Researcher: The surface this nanobody covers is a largely helical patch on a polymerase nucleotidyl transferase domain-containing protein from Alphaproteobacteria.

The target sequence is: MDANTHPMDRDEVLNRLRRHQPALRALGVRHLSLFGSLARREARADSDVDVLLDIDPATPVSLLGIVRIQNDLSRLLGRPVDVAEAAAMKPEMRERVLREAVSAF

The starting nanobody is: QVKLEESGGGLVQAGGSLRLSCAASERTSDIRFVAWFRQAPGAEREFVAVIAWNVDGTYYADSVKGRFTISRDNAKVTVYLQMNNLKREDTAVYFCAVIRDLGDLSDPDEYDYWGQGTQVTVSS

Structure prediction before any mutation:
Amino acid sequence: MDANTHPMDRDEVLNRLRRHQPALRALGVRHLSLFGSLARREARADSDVDVLLDIDPATPVSLLGIVRIQNDLSRLLGRPVDVAEAAAMKPEMRERVLREAVSAF
Amino acid sequence: QVKLEESGGGLVQAGGSLRLSCAASERTSDIRFVAWFRQAPGAEREFVAVIAWNVDGTYYADSVKGRFTISRDNAKVTVYLQMNNLKREDTAVYFCAVIRDLGDLSDPDEYDYWGQGTQVTVSS
């Protein structure tokens, strides 16, 4: 695999996210998981990273705050990150996501 | 450029309490987190607690969880560390630090600005 086209390794992403747990928890993220192609180890070099957030109700996060977290994670991982919040998902979608989700913390 | 000044350190008996303050010399909209670190003699700086500037979120090192409380006063641009039930192991120079971006908050090299430190000594 040539440079600049390597898929991001799932375990490396999980480790990086875990190293940033104190910051993410301080921003209101109670739990964070990967889902989608990266979680299934099927990500391509151009795949987005799908991240499932569980926001602590005691630390309410605005819509702008969620967008800022998404941008922070994209910068951290060097790839586009799409965040989803479990409480905002329709039940059918939530079930599919949770079946494949891999916990960072 | 932000200047940080810690105060409130001193000598206290085990079981006692102290409140540390970290005042910033000027406001800045790019503060993301303010953290407290400490450094015991012969040791490296260790993370103690952090508060996010624009949300009410905090995170604590396991060694201080339940005994220390970090808080802020946005009008005074000041962060506090209330330290209760102090133990001899809490003896250290305490530093406040500011980081402007999402980073590894336990890594001192990630922080943009540091205070000069204030000594906390817990006797007996």

Modeller: Every structure and outcome here is computed, with no affinity measurement behind it. Numbering runs sequentially along each chain, without an antibody scheme.

One target helix presents Pro22, Ala23, Arg25, Ala26 and Leu27, covered by the binder's Phe33 in CDR1, Ala52, Val55 and Tyr59 in CDR2, and Leu102 and Leu105 in CDR3. On a second helix, target Asp72 forms a salt bridge with binder Arg32.

Researcher: What does glycine 103 to alanine do in the binder's CDR3?

Modeller: It ranks higher and becomes the best design so far. Either residue only grazes target His20 and Ala23, but binder Gly57 gains a backbone hydrogen bond with target Ala26. Alanine may help by restricting the loop's flexibility.

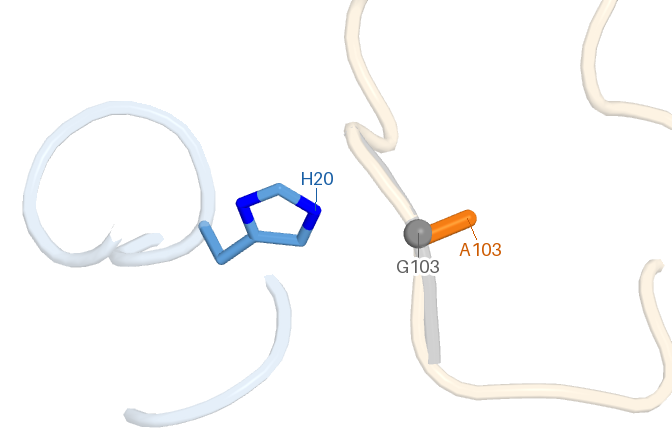
Glycine 103 to alanine near target His20, with the old side chain gray, the new one orange and target residues blue. Throughout, dashed lines are the polar contacts of just the one model drawn; the description keeps to bonds found in a majority of the models.

Researcher: And glycine 57 to phenylalanine with threonine 58 to serine, in CDR2?

Modeller: That falls far behind in the prediction. No reliable complex emerges. Binder Thr58 only brushes the target, but Gly57 lies backbone to backbone with target Ala26, where a ring may not fit.

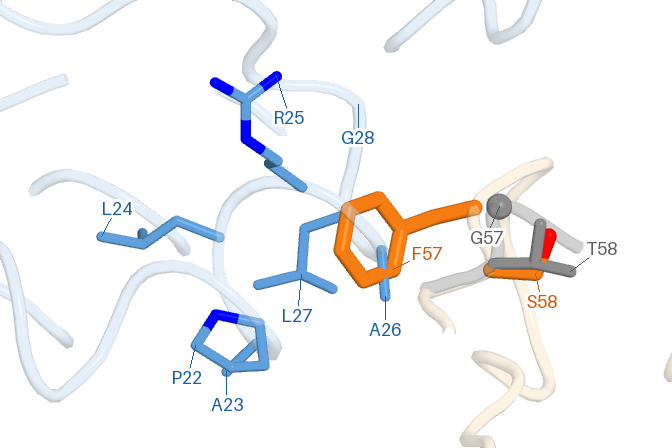
Glycine 57 to phenylalanine and threonine 58 to serine, overlaid on the earlier pose beside target Arg25 and Ala26.

Researcher: How about glycine 57 to asparagine with tyrosine 59 to valine?

Modeller: The pair ranks much lower. Asparagine hydrogen-bonds to target Thr59 and the backbone of Arg25 and Ala26, but valine loses the tyrosine's packing on target Pro22 and Arg25. The new bonds apparently cannot make up for what is lost.

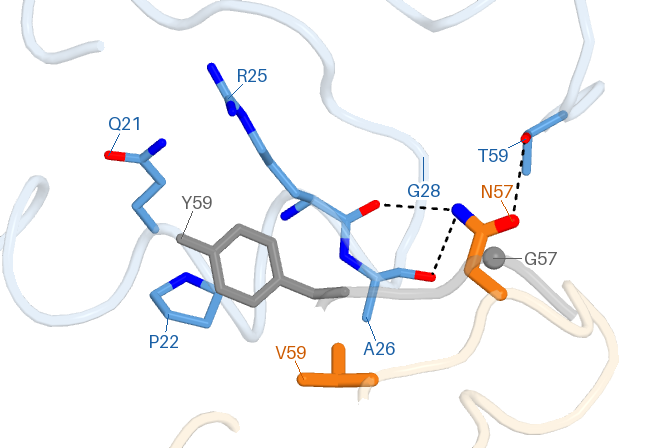
Glycine 57 to asparagine and tyrosine 59 to valine, with target Pro22, Arg25, Ala26 and Thr59.

Researcher: What about glycine 57 to leucine with aspartate 104 to serine?

Modeller: It is predicted to bind far more weakly. Its placement is uncertain. Binder Asp104 only skims target Arg19 and His20, so crowding at position 57 is the likelier cause.

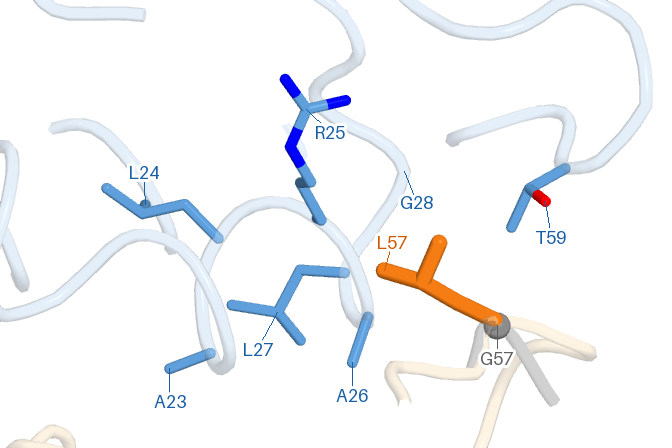
Glycine 57 to leucine, superimposed on the earlier pose near target Ala26 and Thr59.

Researcher: Next, arginine 32 to tyrosine with serine 106 to leucine?

Modeller: This comes out ahead and is now the best design so far. Arginine pairs with target Asp72 but sits near the equally positive Arg68. Tyrosine removes that repulsion, keeps the packing on target Leu27 and Arg68, and both rests against and hydrogen-bonds to Asp72. In CDR3, leucine reaches target Pro22, where serine has no lasting contact. Either substitution could contribute.

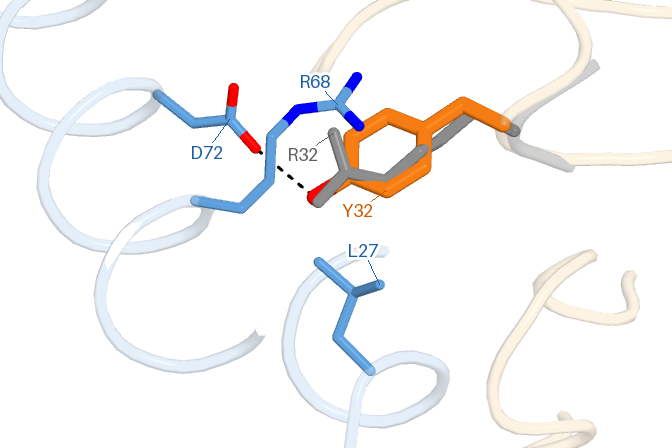
Arginine 32 to tyrosine among target Leu27, Arg68 and Asp72.

Researcher: From there, glycine 57 to threonine with leucine 102 to lysine?

Modeller: The design ranks far lower. It has no dependable pose. Binder Leu102 lies against target Asp72, which might attract lysine, but the neighbouring target leucines probably make a poor home for a charge. This is also another loss involving binder Gly57, though always with a second substitution.

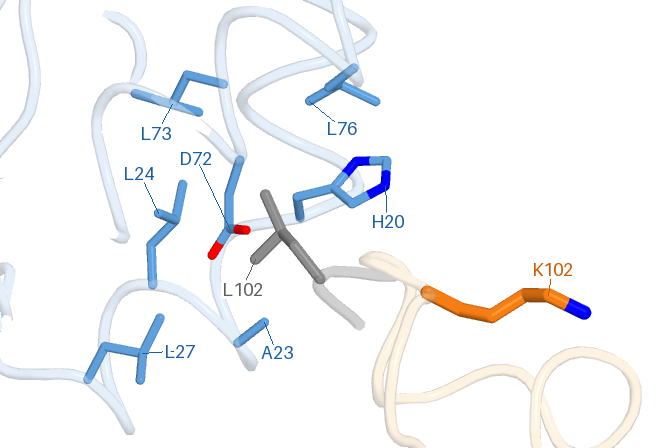
Leucine 102 to lysine, laid onto the earlier pose near target Leu24, Leu27, Asp72, Leu73 and Leu76.

Researcher: How do aspartate 101 to glutamate and leucine 105 to glutamine fare?

Modeller: Together they come out far behind. The binder's position is unresolved. Its Asp101 is marginal to the interface, whereas Leu105 covers target Pro22 and Ala23, a nonpolar surface that plausibly suits glutamine poorly.

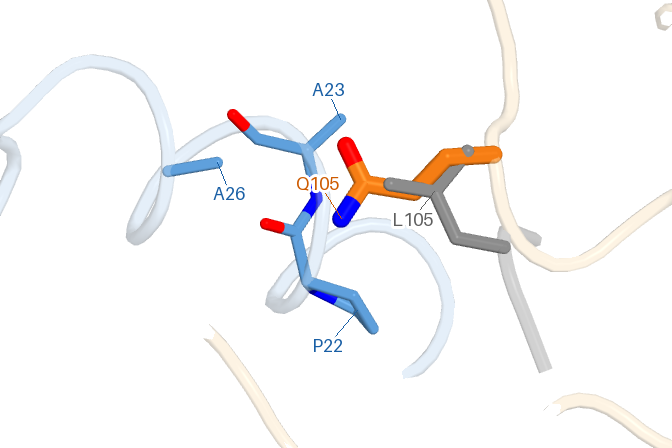
Leucine 105 to glutamine beside target Pro22, Ala23 and Ala26.

Researcher: And alanine 103 to tyrosine with aspartate 104 to glutamate?

Modeller: Predicted binding is much weaker. Glutamate gains a salt bridge with target Arg19 and packs against His20, while tyrosine, like alanine, hardly touches the target. These contacts do not explain the loss.

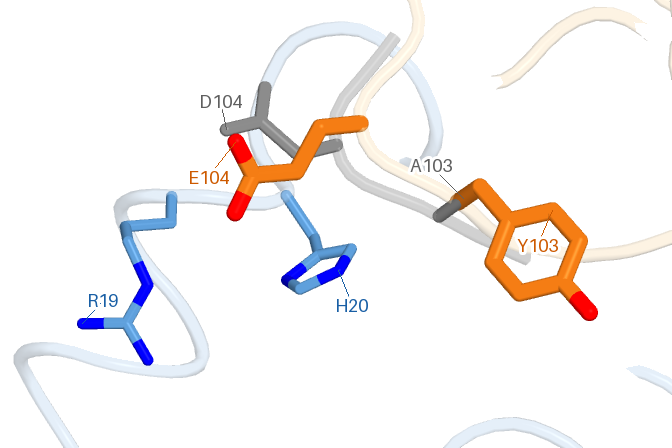
Alanine 103 to tyrosine and aspartate 104 to glutamate, near target Arg19 and His20.

Researcher: What of serine 29 to aspartate, in CDR1?

Modeller: The ranking is essentially unchanged. Neither residue holds a contact with the target, and the substitution is not kept.

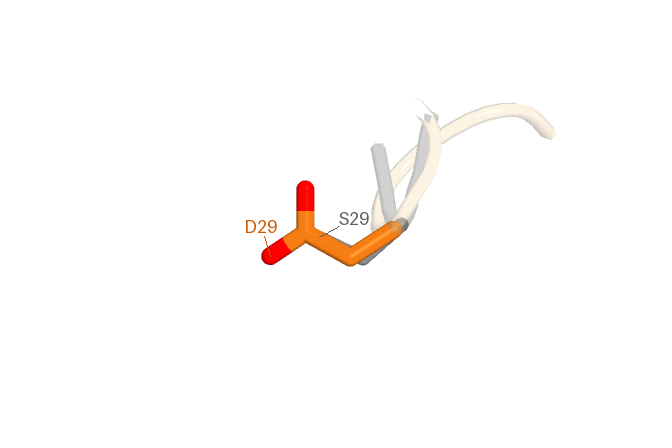
Serine 29 to aspartate, with no target residue close enough to draw.

Researcher: What happens with tyrosine 59 to lysine alone?

Modeller: It ranks far lower. Lysine still reaches target Pro22 but loses Arg25, against which a flat ring is a more natural partner than another positive charge. Binder Phe33 and Ala52 also lose their packing on target Ala26, suggesting that tyrosine helps seat its neighbours.

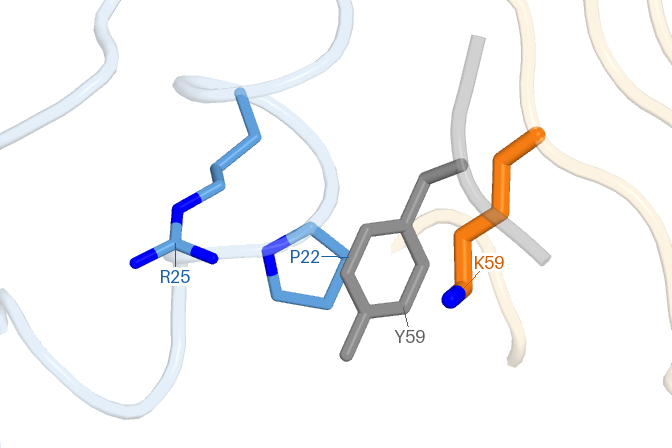
Tyrosine 59 to lysine beside target Pro22 and Arg25.

Researcher: Suppose we take tyrosine 32 to arginine, with aspartate 101 to proline?

Modeller: That comes out well behind in the prediction. The salt bridge to target Asp72 returns, but packing on Arg68 and Asp72 goes. Proline makes no stable contact and may distort CDR3, so the blame cannot be divided.

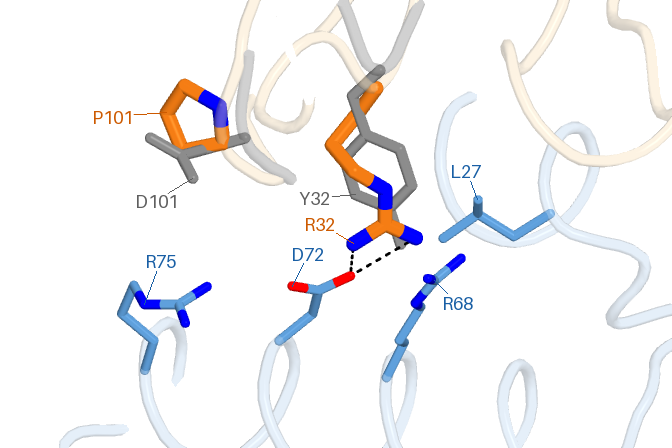
Tyrosine 32 to arginine and aspartate 101 to proline, with target Leu27, Arg68, Asp72 and Arg75.

Researcher: What about phenylalanine 33 to tryptophan with threonine 58 to phenylalanine?

Modeller: It is predicted to bind much more weakly. Tryptophan covers the same target Ala23, Ala26 and Leu27, and Phe58 makes a backbone hydrogen bond with Ala26. However, binder Tyr32 and Val55 lose target Leu27, and Ala52 loses Ala26. The added bulk may push these neighbours away.

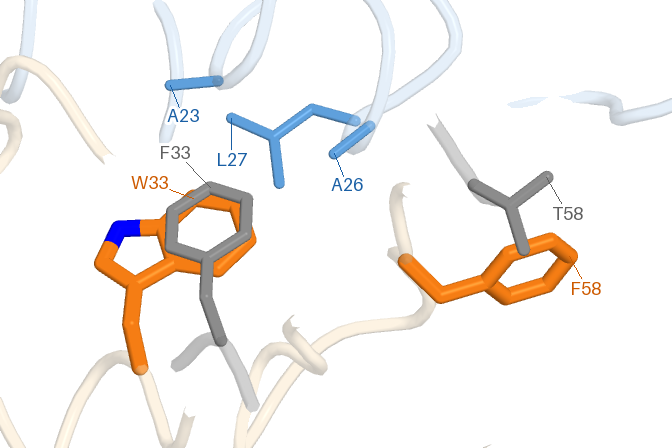
Phenylalanine 33 to tryptophan and threonine 58 to phenylalanine, by target Ala23, Ala26 and Leu27.

Researcher: And tyrosine 32 to phenylalanine with tyrosine 59 to leucine?

Modeller: This pair ranks much lower. No trustworthy complex forms in the prediction. Phenylalanine lacks the hydroxyl for bonding to target Asp72, and leucine removes the ring over target Pro22 and Arg25. Either loss could matter.

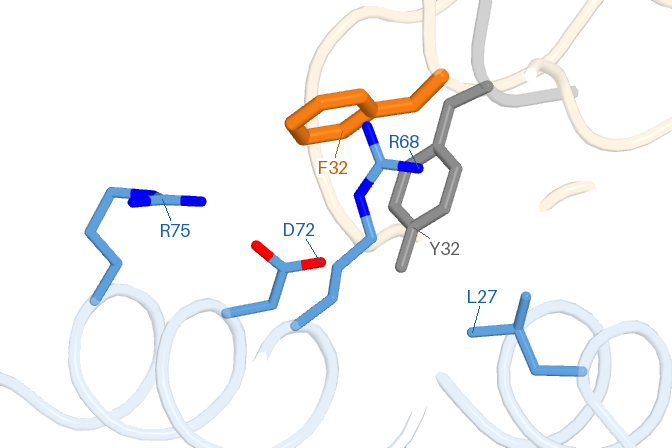
Tyrosine 32 to phenylalanine near target Leu27, Arg68 and Asp72.

Researcher: How does phenylalanine 33 to methionine do with tyrosine 59 to isoleucine?

Modeller: It lands far behind. Methionine keeps the phenylalanine's three target partners, while isoleucine touches target Arg25 and Ala26 but gives up Pro22. Nonpolar character alone seems insufficient, and ring shape may count at one or both positions.

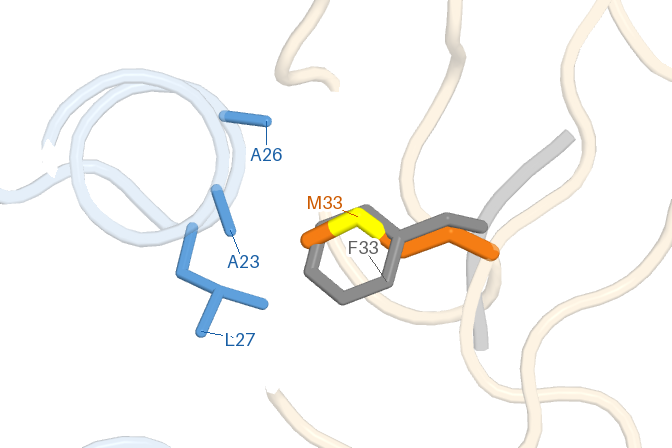
Phenylalanine 33 to methionine against target Ala23, Ala26 and Leu27.

Researcher: In CDR3, what about arginine 100 to serine with aspartate 104 to glycine?

Modeller: The result ranks far lower. Position 100 goes from grazing target Arg68 to a backbone hydrogen bond with it, and glycine loses only light contact with target Arg19 and His20. That hardly accounts for the drop; a looser loop is one possibility.

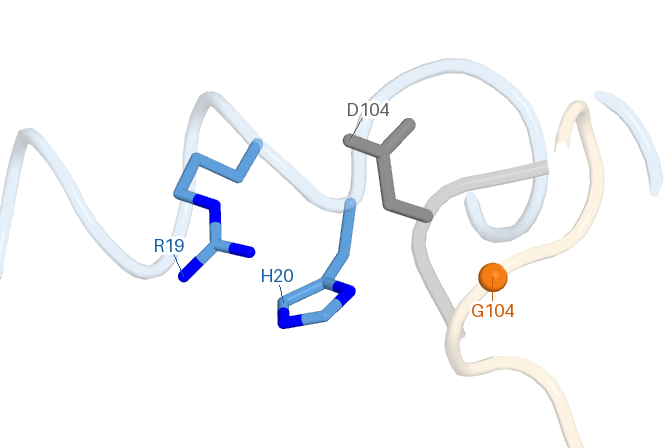
Aspartate 104 to glycine near target Arg19 and His20.

Researcher: And tyrosine 32 to alanine with aspartate 104 to serine?

Modeller: Far weaker binding is predicted. Serine adds a backbone hydrogen bond to target His20, but alanine gives up all the tyrosine's contacts with target Leu27, Arg68 and Asp72, which is probably the greater effect.

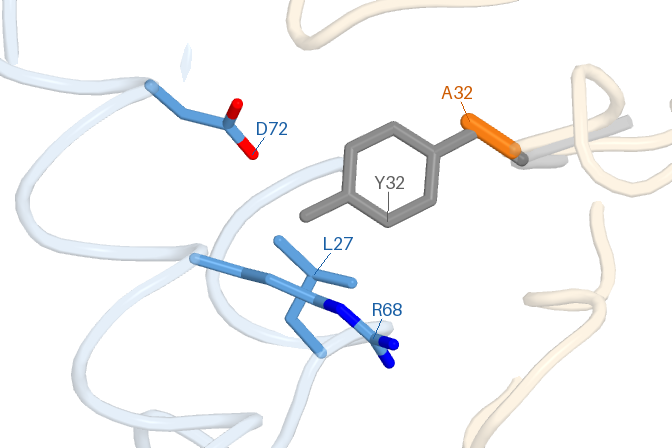
Tyrosine 32 to alanine opposite target Leu27, Arg68 and Asp72.

Researcher: What do isoleucine 99 to valine and leucine 102 to phenylalanine do?

Modeller: They come out ahead, giving a new best design so far. Position 99 has no persistent target contact either way. At 102, leucine packs only against target Asp72, while phenylalanine also reaches His20, Ala23, Leu24, Leu27, Leu73 and Leu76, spanning both helices. Binder Tyr32 gains a hydrogen bond to target Arg68 too. Filling this largely hydrophobic pocket is the likely benefit, although the two substitutions are not separated.

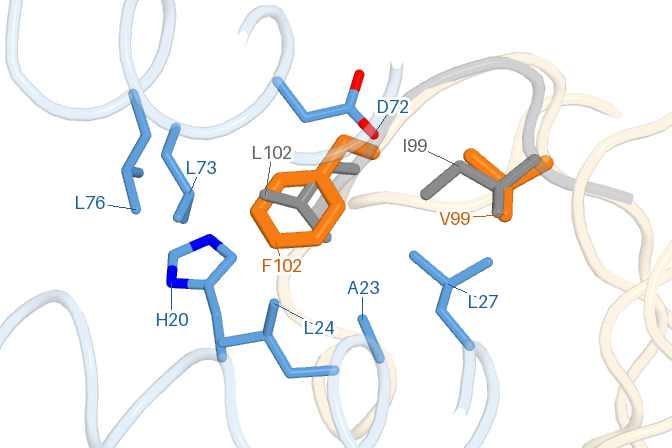
Isoleucine 99 to valine and leucine 102 to phenylalanine, with target His20, Leu24, Leu27, Leu73 and Leu76.

Researcher: Then aspartate 104 to tyrosine with leucine 105 to valine?

Modeller: That ranks about level, and neither is kept. Tyrosine rests on target Arg19 and His20 as aspartate now does, and valine retains Pro22 and Ala23. A few contacts elsewhere lapse, including the bond from binder Tyr32 to target Arg68, with little apparent cost.

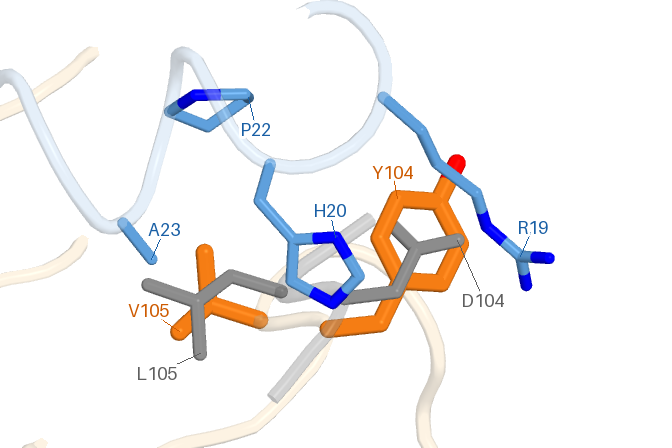
Aspartate 104 to tyrosine and leucine 105 to valine, along target Arg19, His20, Pro22 and Ala23.

Researcher: And phenylalanine 102 to glycine?

Modeller: It is predicted to bind far more weakly. Glycine vacates the pocket, merely brushing target His20 and Ala23, and binder Tyr32 loses both hydrogen bonds. As a lone substitution, it supports the ring's role as an anchor.

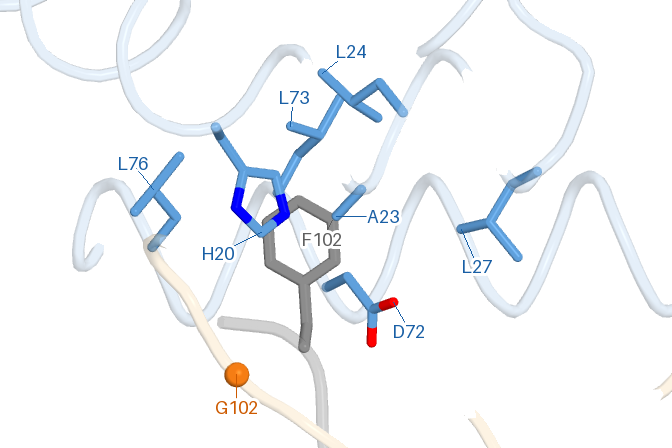
Phenylalanine 102 to glycine amid target His20, Ala23, Leu24, Leu27, Leu73 and Leu76.

Researcher: Which design is best overall?

Modeller: The one from the round that introduces Phe102. It carries Tyr32, Val99, Phe102, Ala103 and Leu106, ranks far higher than the start, and has a confidently predicted interface.

Its sequence is: QVKLEESGGGLVQAGGSLRLSCAASERTSDIYFVAWFRQAPGAEREFVAVIAWNVDGTYYADSVKGRFTISRDNAKVTVYLQMNNLKREDTAVYFCAVVRDFADLLDPDEYDYWGQGTQVTVSS

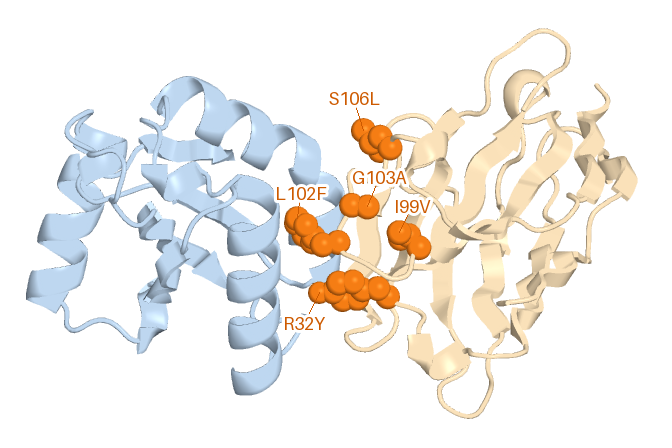
The final complex, with the target pale blue, the binder pale orange and side chains that differ from the start as orange spheres.

Researcher: So what does this target want from a binder?

Modeller: The predictions favor an aromatic ring at binder position 102, filling the leucine-lined pocket between the helices, and tyrosine at 32, hydrogen-bonding to target Arg68 and Asp72. They favor keeping Tyr59 over target Pro22 and Arg25, and Phe33, Ala52 and Val55 around target Ala26 and Leu27. Nonpolar side chains at 105 and 106 suit target Pro22, and alanine suits 103.

They disfavor emptying the pocket or putting lysine at 59. More tentatively, since the evidence comes from paired substitutions, they disfavor any side chain at 57, bulk at 103, a charge at 102 and a polar residue at 105. Extra salt bridges and hydrogen bonds appear in several lower-ranking designs, so the predictions favor preserving close packing over adding such bonds.